# Nanobody variants against a polymerase nucleotidyl transferase domain-containing protein

The target was a polymerase nucleotidyl transferase domain-containing protein from Bacteria candidate phyla.

Target sequence: MTVQDKLKTEKAREIIRGGNLTYVGMFGSFAKGLQNKKSDVDILFNYNKDKKFSLFDMVDIQEQFEELLGRKVDFVPINGIKKEIKEEVLNSVIDIYGQR

Starting nanobody, numbered sequentially rather than by an antibody scheme: QVQLVESGGGSVQAGGSLRLSCAASGNTDSLSSMGWFRQGPGKEREGVASINIEDGTTYYTDSVKGRFTISQDNAKNTIYLQMNSLKPEDTAMYFCAGVAFLPPDEDPKSPLGYWGRGTQVTVSS

In silico complex, binder last:
């Protein structure tokens, strides 16, 4: 299974649901088809603003995605992208779950 | 890059207090949140306290509420964890962690890629 396929599994949906995530996308080398066996998976996310979401949640969810994918994961909130690169990231992102 | 260095750990009797510091250096303007995690003997790492650097919002795990206080000194790029009424259950290696914005013109790296080496806290009966 590809990384993209793994992100669409029920296991991935459980991570998304448990983390109160409202959006998940894949960007970086995997979104551009430039990945190799050692590439990190770059995941862009948003979350339900009405719920608590802290550094604790970010660490926990990142580790769950790493376990699911068997690779290092960069788990990046959509508002954590510097303005200078935001358009480039959003133009290449592959939407996996939800709306930005 | 950002480097995080913890200090202030040590041994103390139950009921005592300690204050941990985590000093950030390097490209610290990129930090958005910082916090403390701990790992006790034979236990999984757990979050303890965190602070949003931009708006000062704090979070605590239930077992430390009312006893621990996280704070920041923006002029020194440092956060603190004041630990009062310490219990033997608080014995752990305490790690500082930080989240940063993605830097321009570099390969994306995890915002949670900044961890200190840890400082030991031991609370005896």
């Amino acid at each position: 299974m590809t990384v993209q396929d793994k992100l669409k599994t029920e296991k991935a949906r459980e991570i998304i649901r448990g983390g109160n995530l409202t959006y998940v996308g894949m960007f970086g080398s995997f979104a551009k088809g430039l990945q190799n066996k050692k590439s990190d998976v770059d995941i862009l996310f948003n979350y339900n603003k009405d719920k608590k979401f802290s550094l604790f949640d970010m660490v926990d969810i990142q580790e769950q995605f790493e376990e699911l994918l068997g690779r290092k994961v960069d788990f990046v909130p959509i508002n954590g992208i510097k303005k200078e690169i935001k358009e480039e990231v959003l133009n290449s992102v592959i939407d996996i779950y939800g709306q930005r | 890059q950002v480097q995080l260095v913890e200090s202030g750990g040590g041994s103390v009797q139950a009921g005592g207090s300690l204050r941990l510091s985590c000093a950030a250096s390097g490209n610290t303007d990129s930090l958005s949140s910082m916090g403390w995690f701990r790992q006790g003997p034979g236990k999984e790492r757990e979050g303890v306290a965190s602070i949003n650097i931009e708006d000062g919002t704090t979070y605590y795990t239930d077992s430390v509420k009312g006893r621990f206080t996280i704070s920041q000194d923006n002029a020194k790029n440092t956060i603190y964890l004041q630990m009062n009424s310490l219990k033997p259950e608080d014995t752990a290696m305490y790690f500082c962690a930080g989240v940063a914005f993605l830097p321009p013109d570099e390969d994306p790296k995890s915002p949670l890629g900044y961890w200190g080496r840890g400082t030991q806290v031991t609370v005896s009966s």

All complexes were modelled, so structures and binding outcomes alike are predictions, not measurements.

## 1. Y59M/L102I

The thing to know about Y59M/L102I is that it weakened the predicted interaction. In the starting design, which remained the parent, CDR2 residue Y59 lay against target K52 and S54. CDR3 residue L102 contacted target F27, V76 and I85 and shared a backbone hydrogen bond with target G80. The variant could not be placed reliably, leaving the cause unclear.

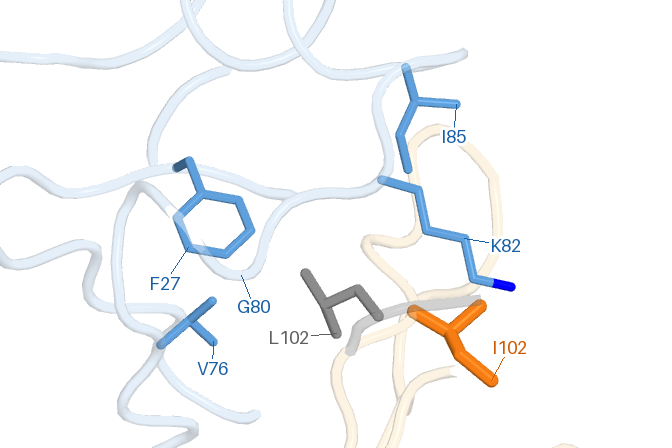
L102I near target F27, V76, G80 and I85, with the old side chain gray, the new one orange and target residues blue. Dashes in these pictures mark polar contacts in a single prediction; the text goes by what most predictions agree on, which may be fewer bonds.

## 2. S50D/F101L

The takeaway for S50D/F101L: predicted binding deteriorated. Parent S50 rested on target L55 and F56, and parent F101 on target G80 and K82. The variant's position was uncertain, but a carboxylate beside two hydrophobic residues may have been costly.

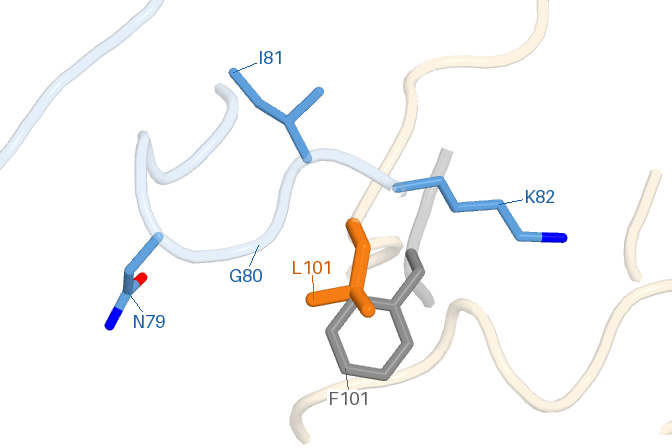
F101L beside target loop residues N79, G80, I81 and K82.

## 3. V99P/P104L

Predicted affinity following V99P/P104L turned out essentially unchanged, and the parent was kept. Binder P99 retained valine's contact with target L55 but not M58, while position 104 switched from target E84 to I85. A backbone hydrogen bond from binder P111 to target Q62 appeared as one from binder S110 to target D74 disappeared. Gains and losses may have cancelled.

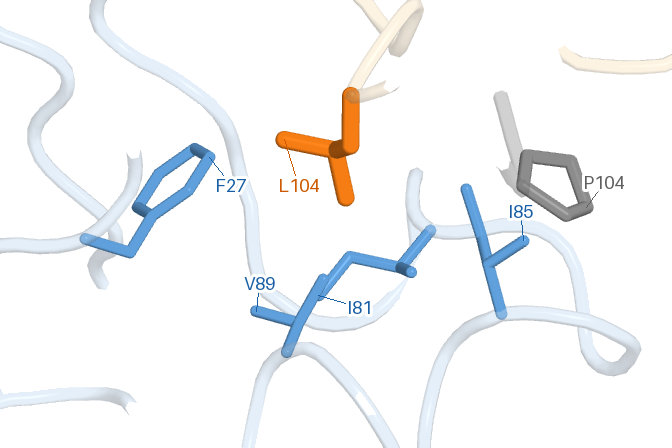
P104L near target F27, I81, I85 and V89, with the old binder laid onto the new pose.

## 4. S32L/P103S

Following S32L/P103S, the target was predicted to be bound far better than by the parent, and both mutations were carried forward. In CDR1, S32 had no steady contact, and L32 only grazed target G80. In CDR3, P103 had brushed target I85, whereas S103 settled against target K82. Binder L102 also gained a backbone hydrogen bond with that lysine. Removing proline may have freed the two backbones to pair, although neither mutation was tested alone.

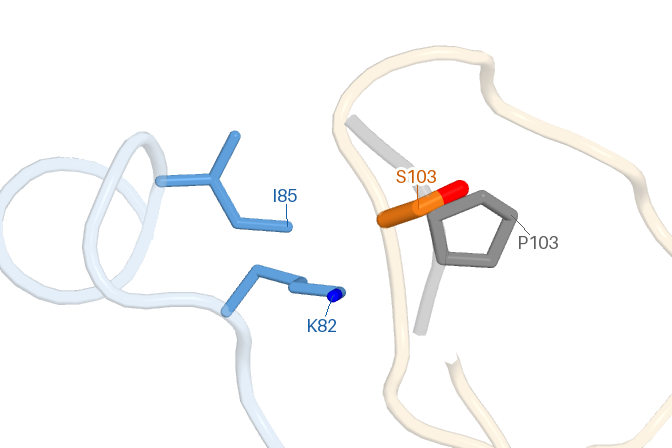
P103S with target K82 and I85.

## 5. A97I/S110K

A97I/S110K on the target: a probable impairment of modelled binding. Binder I97 met target L55 more fully than alanine had. However, binder S110, which had lightly touched target Q62 and D74, became a lysine close to target K72. Repulsion between the positive charges may have outweighed the added packing.

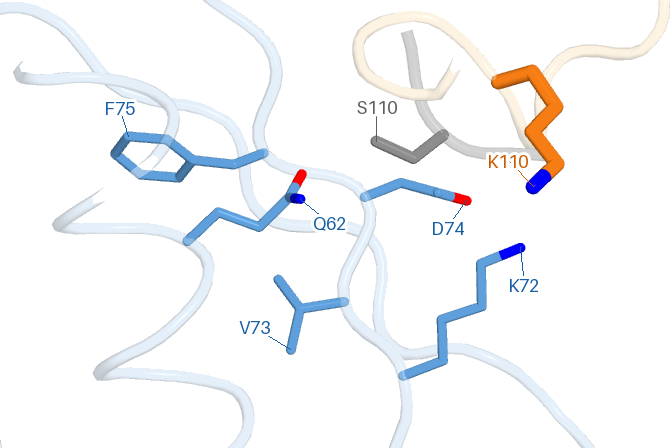
S110K among target Q62, K72 and D74.

## 6. V99S/L102Y

The main point about V99S/L102Y is that it strengthened the predicted interaction, making this variant the parent. Binder S99 only skimmed target L55 and M58, where valine had packed. Binder Y102 kept leucine's contacts with target F27 and I85 and added V76 and I81, holding the backbone hydrogen bond to target G80 but not K82. Binder K109 gained a salt bridge to target D42. The aromatic ring plausibly filled this hydrophobic patch better, though the serine may also have contributed.

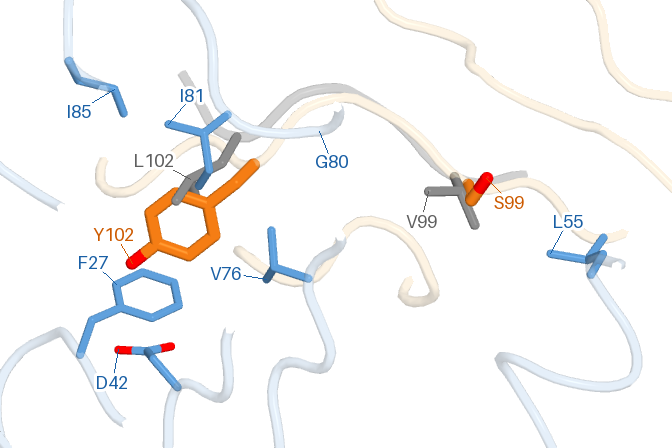
L102Y and V99S with target F27, D42, L55, V76, I81 and I85.

## 7. Y59T/F101G

For Y59T/F101G, the upshot was that predicted binding deteriorated. Binder T59 still touched target S54 but exchanged K52 for F56. Binder G101 lost the ring that had covered target G80 and K82, leaving a faint contact with G80. Both mutations removed aromatic surface, and either could have been responsible.

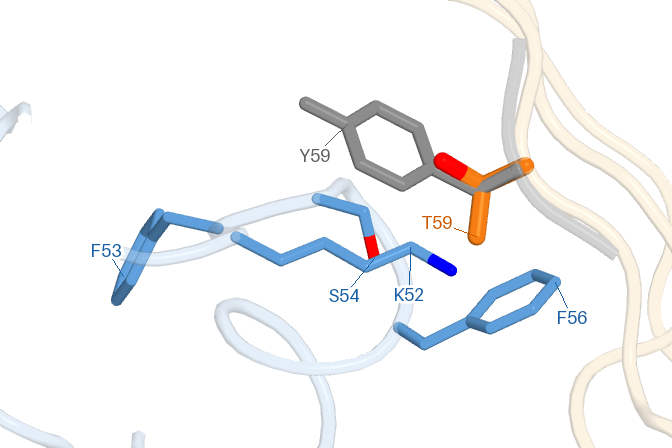
Y59T beside target K52, F53, S54 and F56.

## 8. S50G/Y59T

Computed affinity following S50G/Y59T turned out lower. Binder S50 had sat against target L55 and F56, but glycine scarcely reached F56. Binder T59 again traded target K52 for F56, and binder S110 lost a hydrogen bond to target Q62. This second setback cast suspicion on Y59T without isolating it.

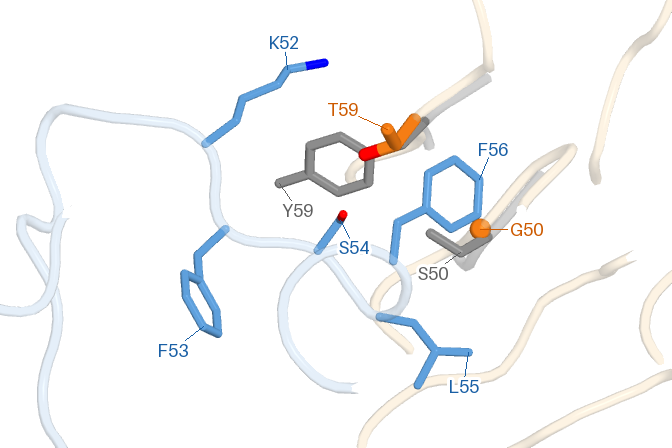
Y59T and S50G with target K52, S54, L55 and F56.

## 9. F101L/P111V

After F101L/P111V, the target was expected to be bound about as well as by the parent, which was retained. Like phenylalanine, binder L101 contacted target G80 and K82, suggesting that an aliphatic side chain could serve there. Binder V111 gave up proline's contact with target V76 at no evident net cost.

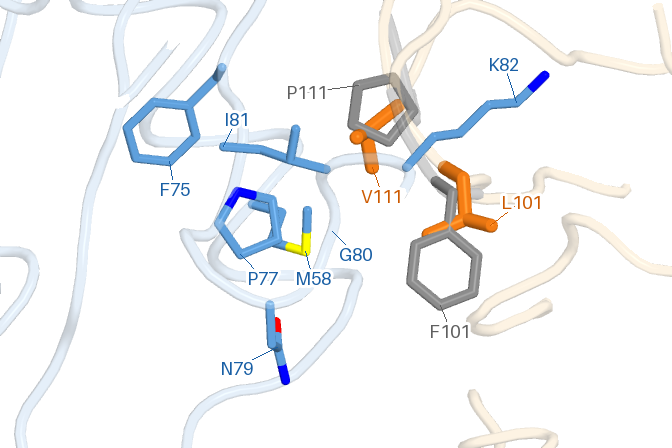
F101L and P111V with target M58, F75, P77, G80 and K82.

## 10. A97Y/F101N

A97Y/F101N was a probable impairment to predicted binding. Binder Y97 lay against target L55 and V59, where alanine had hardly reached L55, while binder N101 kept target K82 but lost G80. Binder Y102, K109 and S110 lost their respective contacts with target I81, D42 and Q62. The bulkier 97 or the more polar 101 may have shifted CDR3.

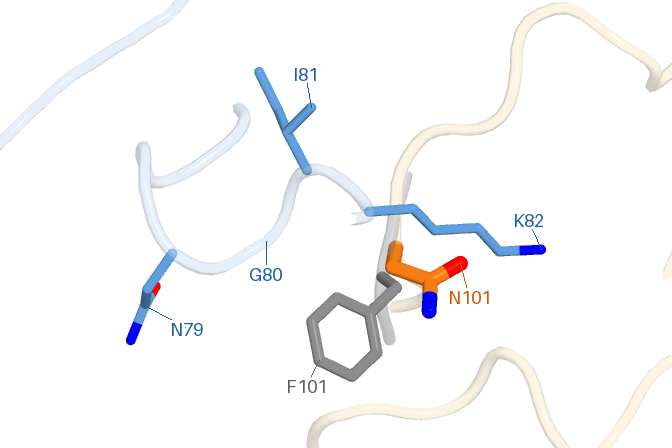
F101N beside target N79, G80, I81 and K82.

## 11. N52E/L112P

The thing to know about N52E/L112P is that it strengthened the modelled interaction, and both mutations joined the parent. Binder position 52 had no steady target contact before or after. Binder P112 preserved leucine's packing with target M58, V59 and Q62 and added a backbone hydrogen bond to Q62, while binder S110 lost its bond to that glutamine. Binder P111 also reached target M58. Consecutive prolines may have stiffened the loop in a suitable shape, but a contribution from E52 could not be excluded.

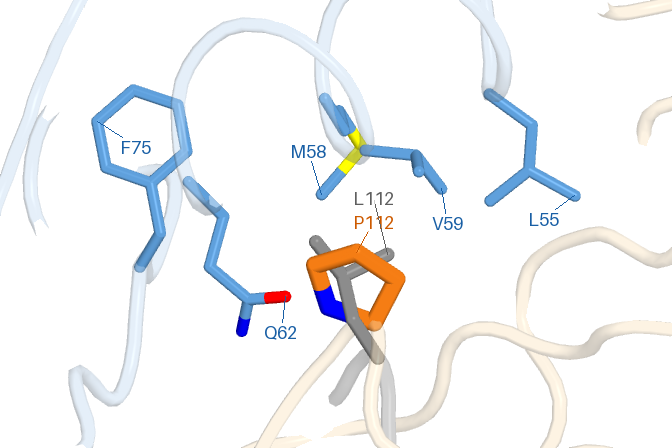
L112P with target L55, M58, V59, Q62 and F75.

## 12. S99V/F101L

The takeaway for S99V/F101L: computed binding deteriorated. Binder V99 regained close contact with target L55 and M58, and binder L101 stayed on target G80 and K82. Target K82 gained several partners, including a salt bridge from binder E106, but binder K109 lost its bridge to target D42. These mostly added contacts did not readily explain the result.

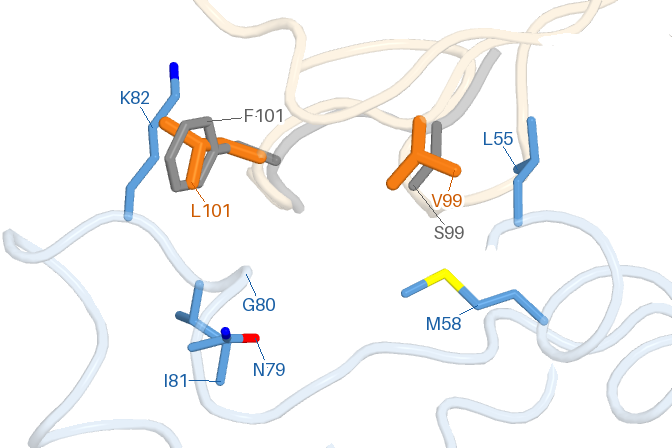
F101L and S99V with target L55, M58, G80 and K82.

## 13. S99G/P112L

Predicted affinity following S99G/P112L turned out far lower. Binder G99 lost serine's light touch on target M58. Binder L112 still met target M58, V59 and Q62 but lacked the backbone hydrogen bond to Q62, and binder P111 left target M58. Adding a glycine while removing a proline may have made CDR3 too flexible.

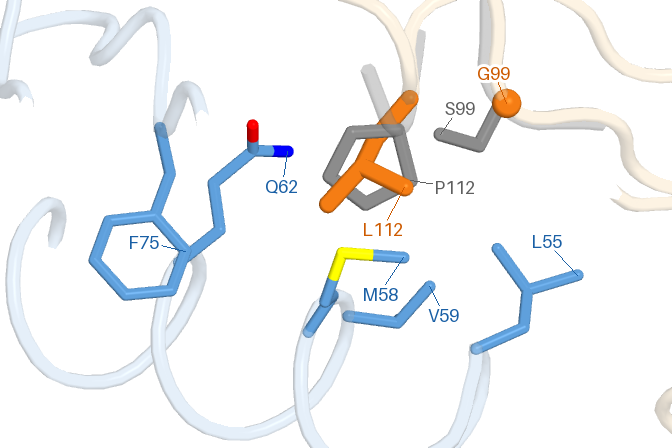
P112L and S99G with target L55, M58, V59 and Q62.

## 14. S50D/Y59W

Following S50D/Y59W, the target was predicted to be bound far worse than by the parent. Binder W59 kept tyrosine's partners, target K52 and S54. Binder D50 exchanged target F56 for S54 and hydrogen-bonded to the target backbone at L55, while binder K109 lost salt bridges to target D42 and D74. As suspected in variant 2, partly burying a charge may have been expensive, though tryptophan's bulk could also have mattered.

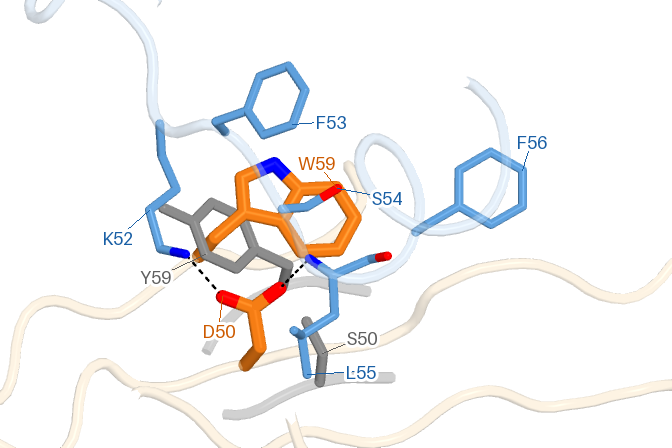
S50D and Y59W with target K52, S54, L55 and F56.

## 15. S33G/Y59I

S33G/Y59I on the target: a probable impairment of computed binding. Binder G33 lost serine's marginal contact with target L55, while binder I59 kept target K52 and S54 and added F56. The contacts offered no clear reason for the decline.

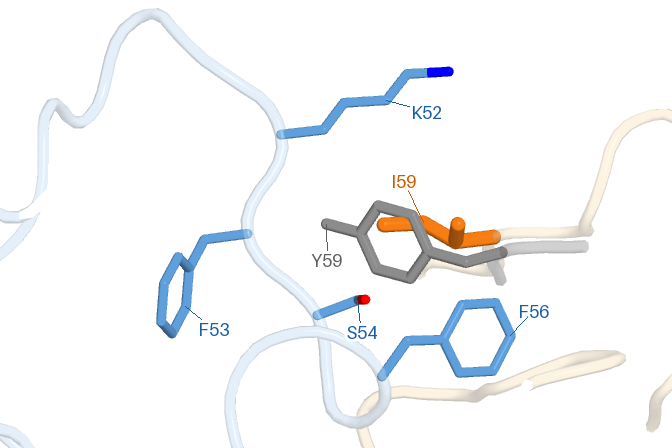
Y59I beside target K52, F53, S54 and F56.

## 16. L32F/D107E

The main point about L32F/D107E is that it weakened the predicted interaction. Binder L32 had only grazed target G80, whereas F32 pressed against target M58 and P77. Binder E107 lost aspartate's salt bridge to target K72 yet remained near target D40. Keeping a repulsion while losing an attraction may have outweighed the new packing.

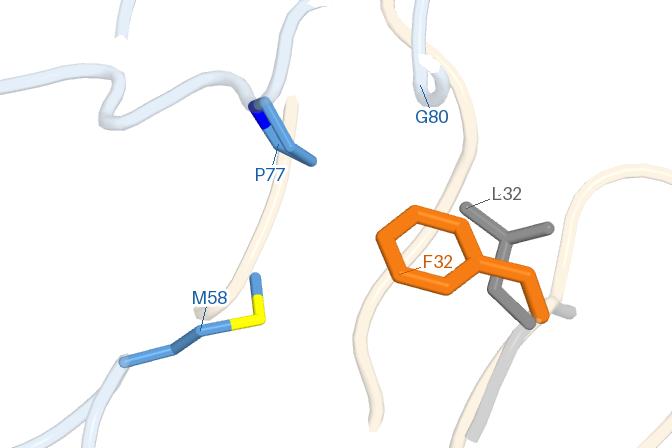
L32F with target M58, P77 and G80.

## 17. F101L/P111R

For F101L/P111R, the upshot was that predicted binding held steady, so the parent stayed. Binder L101 again covered target G80 and K82. Binder R111 replaced proline's contact on target M58 with a salt bridge to target D74, while binder K109 lost its bridge to target D42. One charge pair may simply have substituted for another.

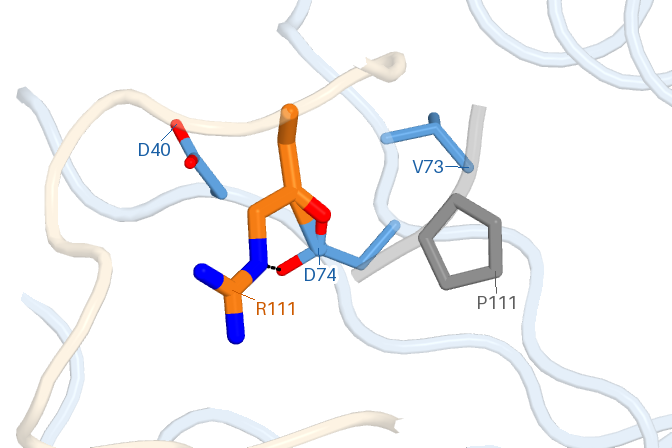
P111R near target D40, V73 and D74, with the old binder laid onto the new pose.

## 18. P104F/G113I

Modelled affinity following P104F/G113I turned out higher, and both mutations were carried forward. Binder P104 had contacted only target I85, but F104 extended along that helix to E88 and V89. Binder I113 rested on target M58 and V59, where glycine had made no steady contact. Binder Y102 also gained a hydrogen bond to target D42. Both larger side chains plausibly helped by covering hydrophobic surface, though their effects were not separated.

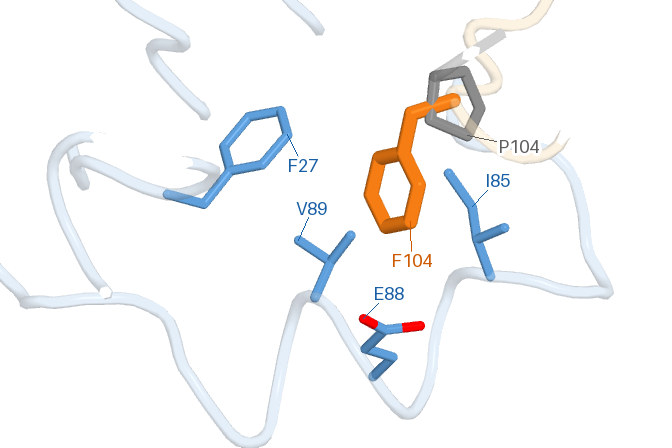
P104F with target F27, I85, E88 and V89.

## 19. S30D/F101Q

After S30D/F101Q, the target was expected to be bound about as well as by the parent, and neither mutation was kept. Binder S30 had lacked a steady partner, whereas D30 formed a salt bridge with target K82. Position 101 moved from target G80 to K82. These gains may have been offset as binder Y102 and D105 left target I85 and binder K109 lost a salt bridge to target D40.

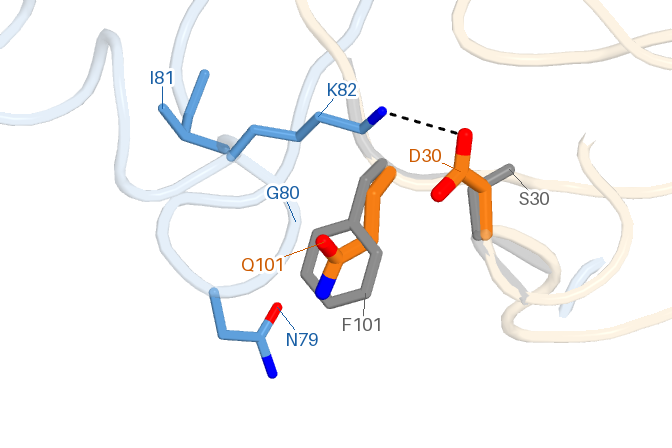
F101Q and S30D beside target N79, G80, I81 and K82.

## The best design and what the predictions favored

Variant 18 was the best overall, carrying S32L/N52E/V99S/L102Y/P103S/P104F/L112P/G113I. Its interface was modelled with confidence, and it was predicted to bind far better than the starting design.

Final sequence: QVQLVESGGGSVQAGGSLRLSCAASGNTDSLLSMGWFRQGPGKEREGVASIEIEDGTTYYTDSVKGRFTISQDNAKNTIYLQMNSLKPEDTAMYFCAGSAFYSFDEDPKSPPIYWGRGTQVTVSS

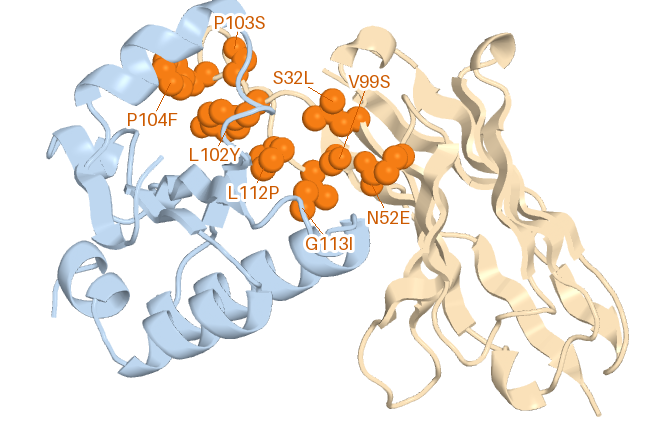
The final complex, with the target pale blue, the binder pale orange and side chains that differ from the start as orange spheres.

The predictions favored hydrophobic cover over two target patches. The helix bearing L55, F56, M58 and V59 took binder F37, I113 and W115, with small serines at 50 and 99. The patch of target F27, V76, I85 and V89 took aromatic rings at binder 102 and 104. Nearby, the backbone of binder 102 paired with target G80 and K82, flanked by a sizeable residue at 101 and serine at 103. Proline was favored at binder 112, which ended up against target D74, F75 and V76.

Complementary charges completed the interface: binder K109 met target D40, D42 and D74, and binder R45 met target E63.

Because mutations came in pairs, single-position preferences remain inferences. The predictions favored keeping binder Y59 on target K52 and S54. They argued against aspartate at binder 50, bulky residues at 97, lysine at 110 beside target K72, and glycine at binder 33, 50, 99 or 101.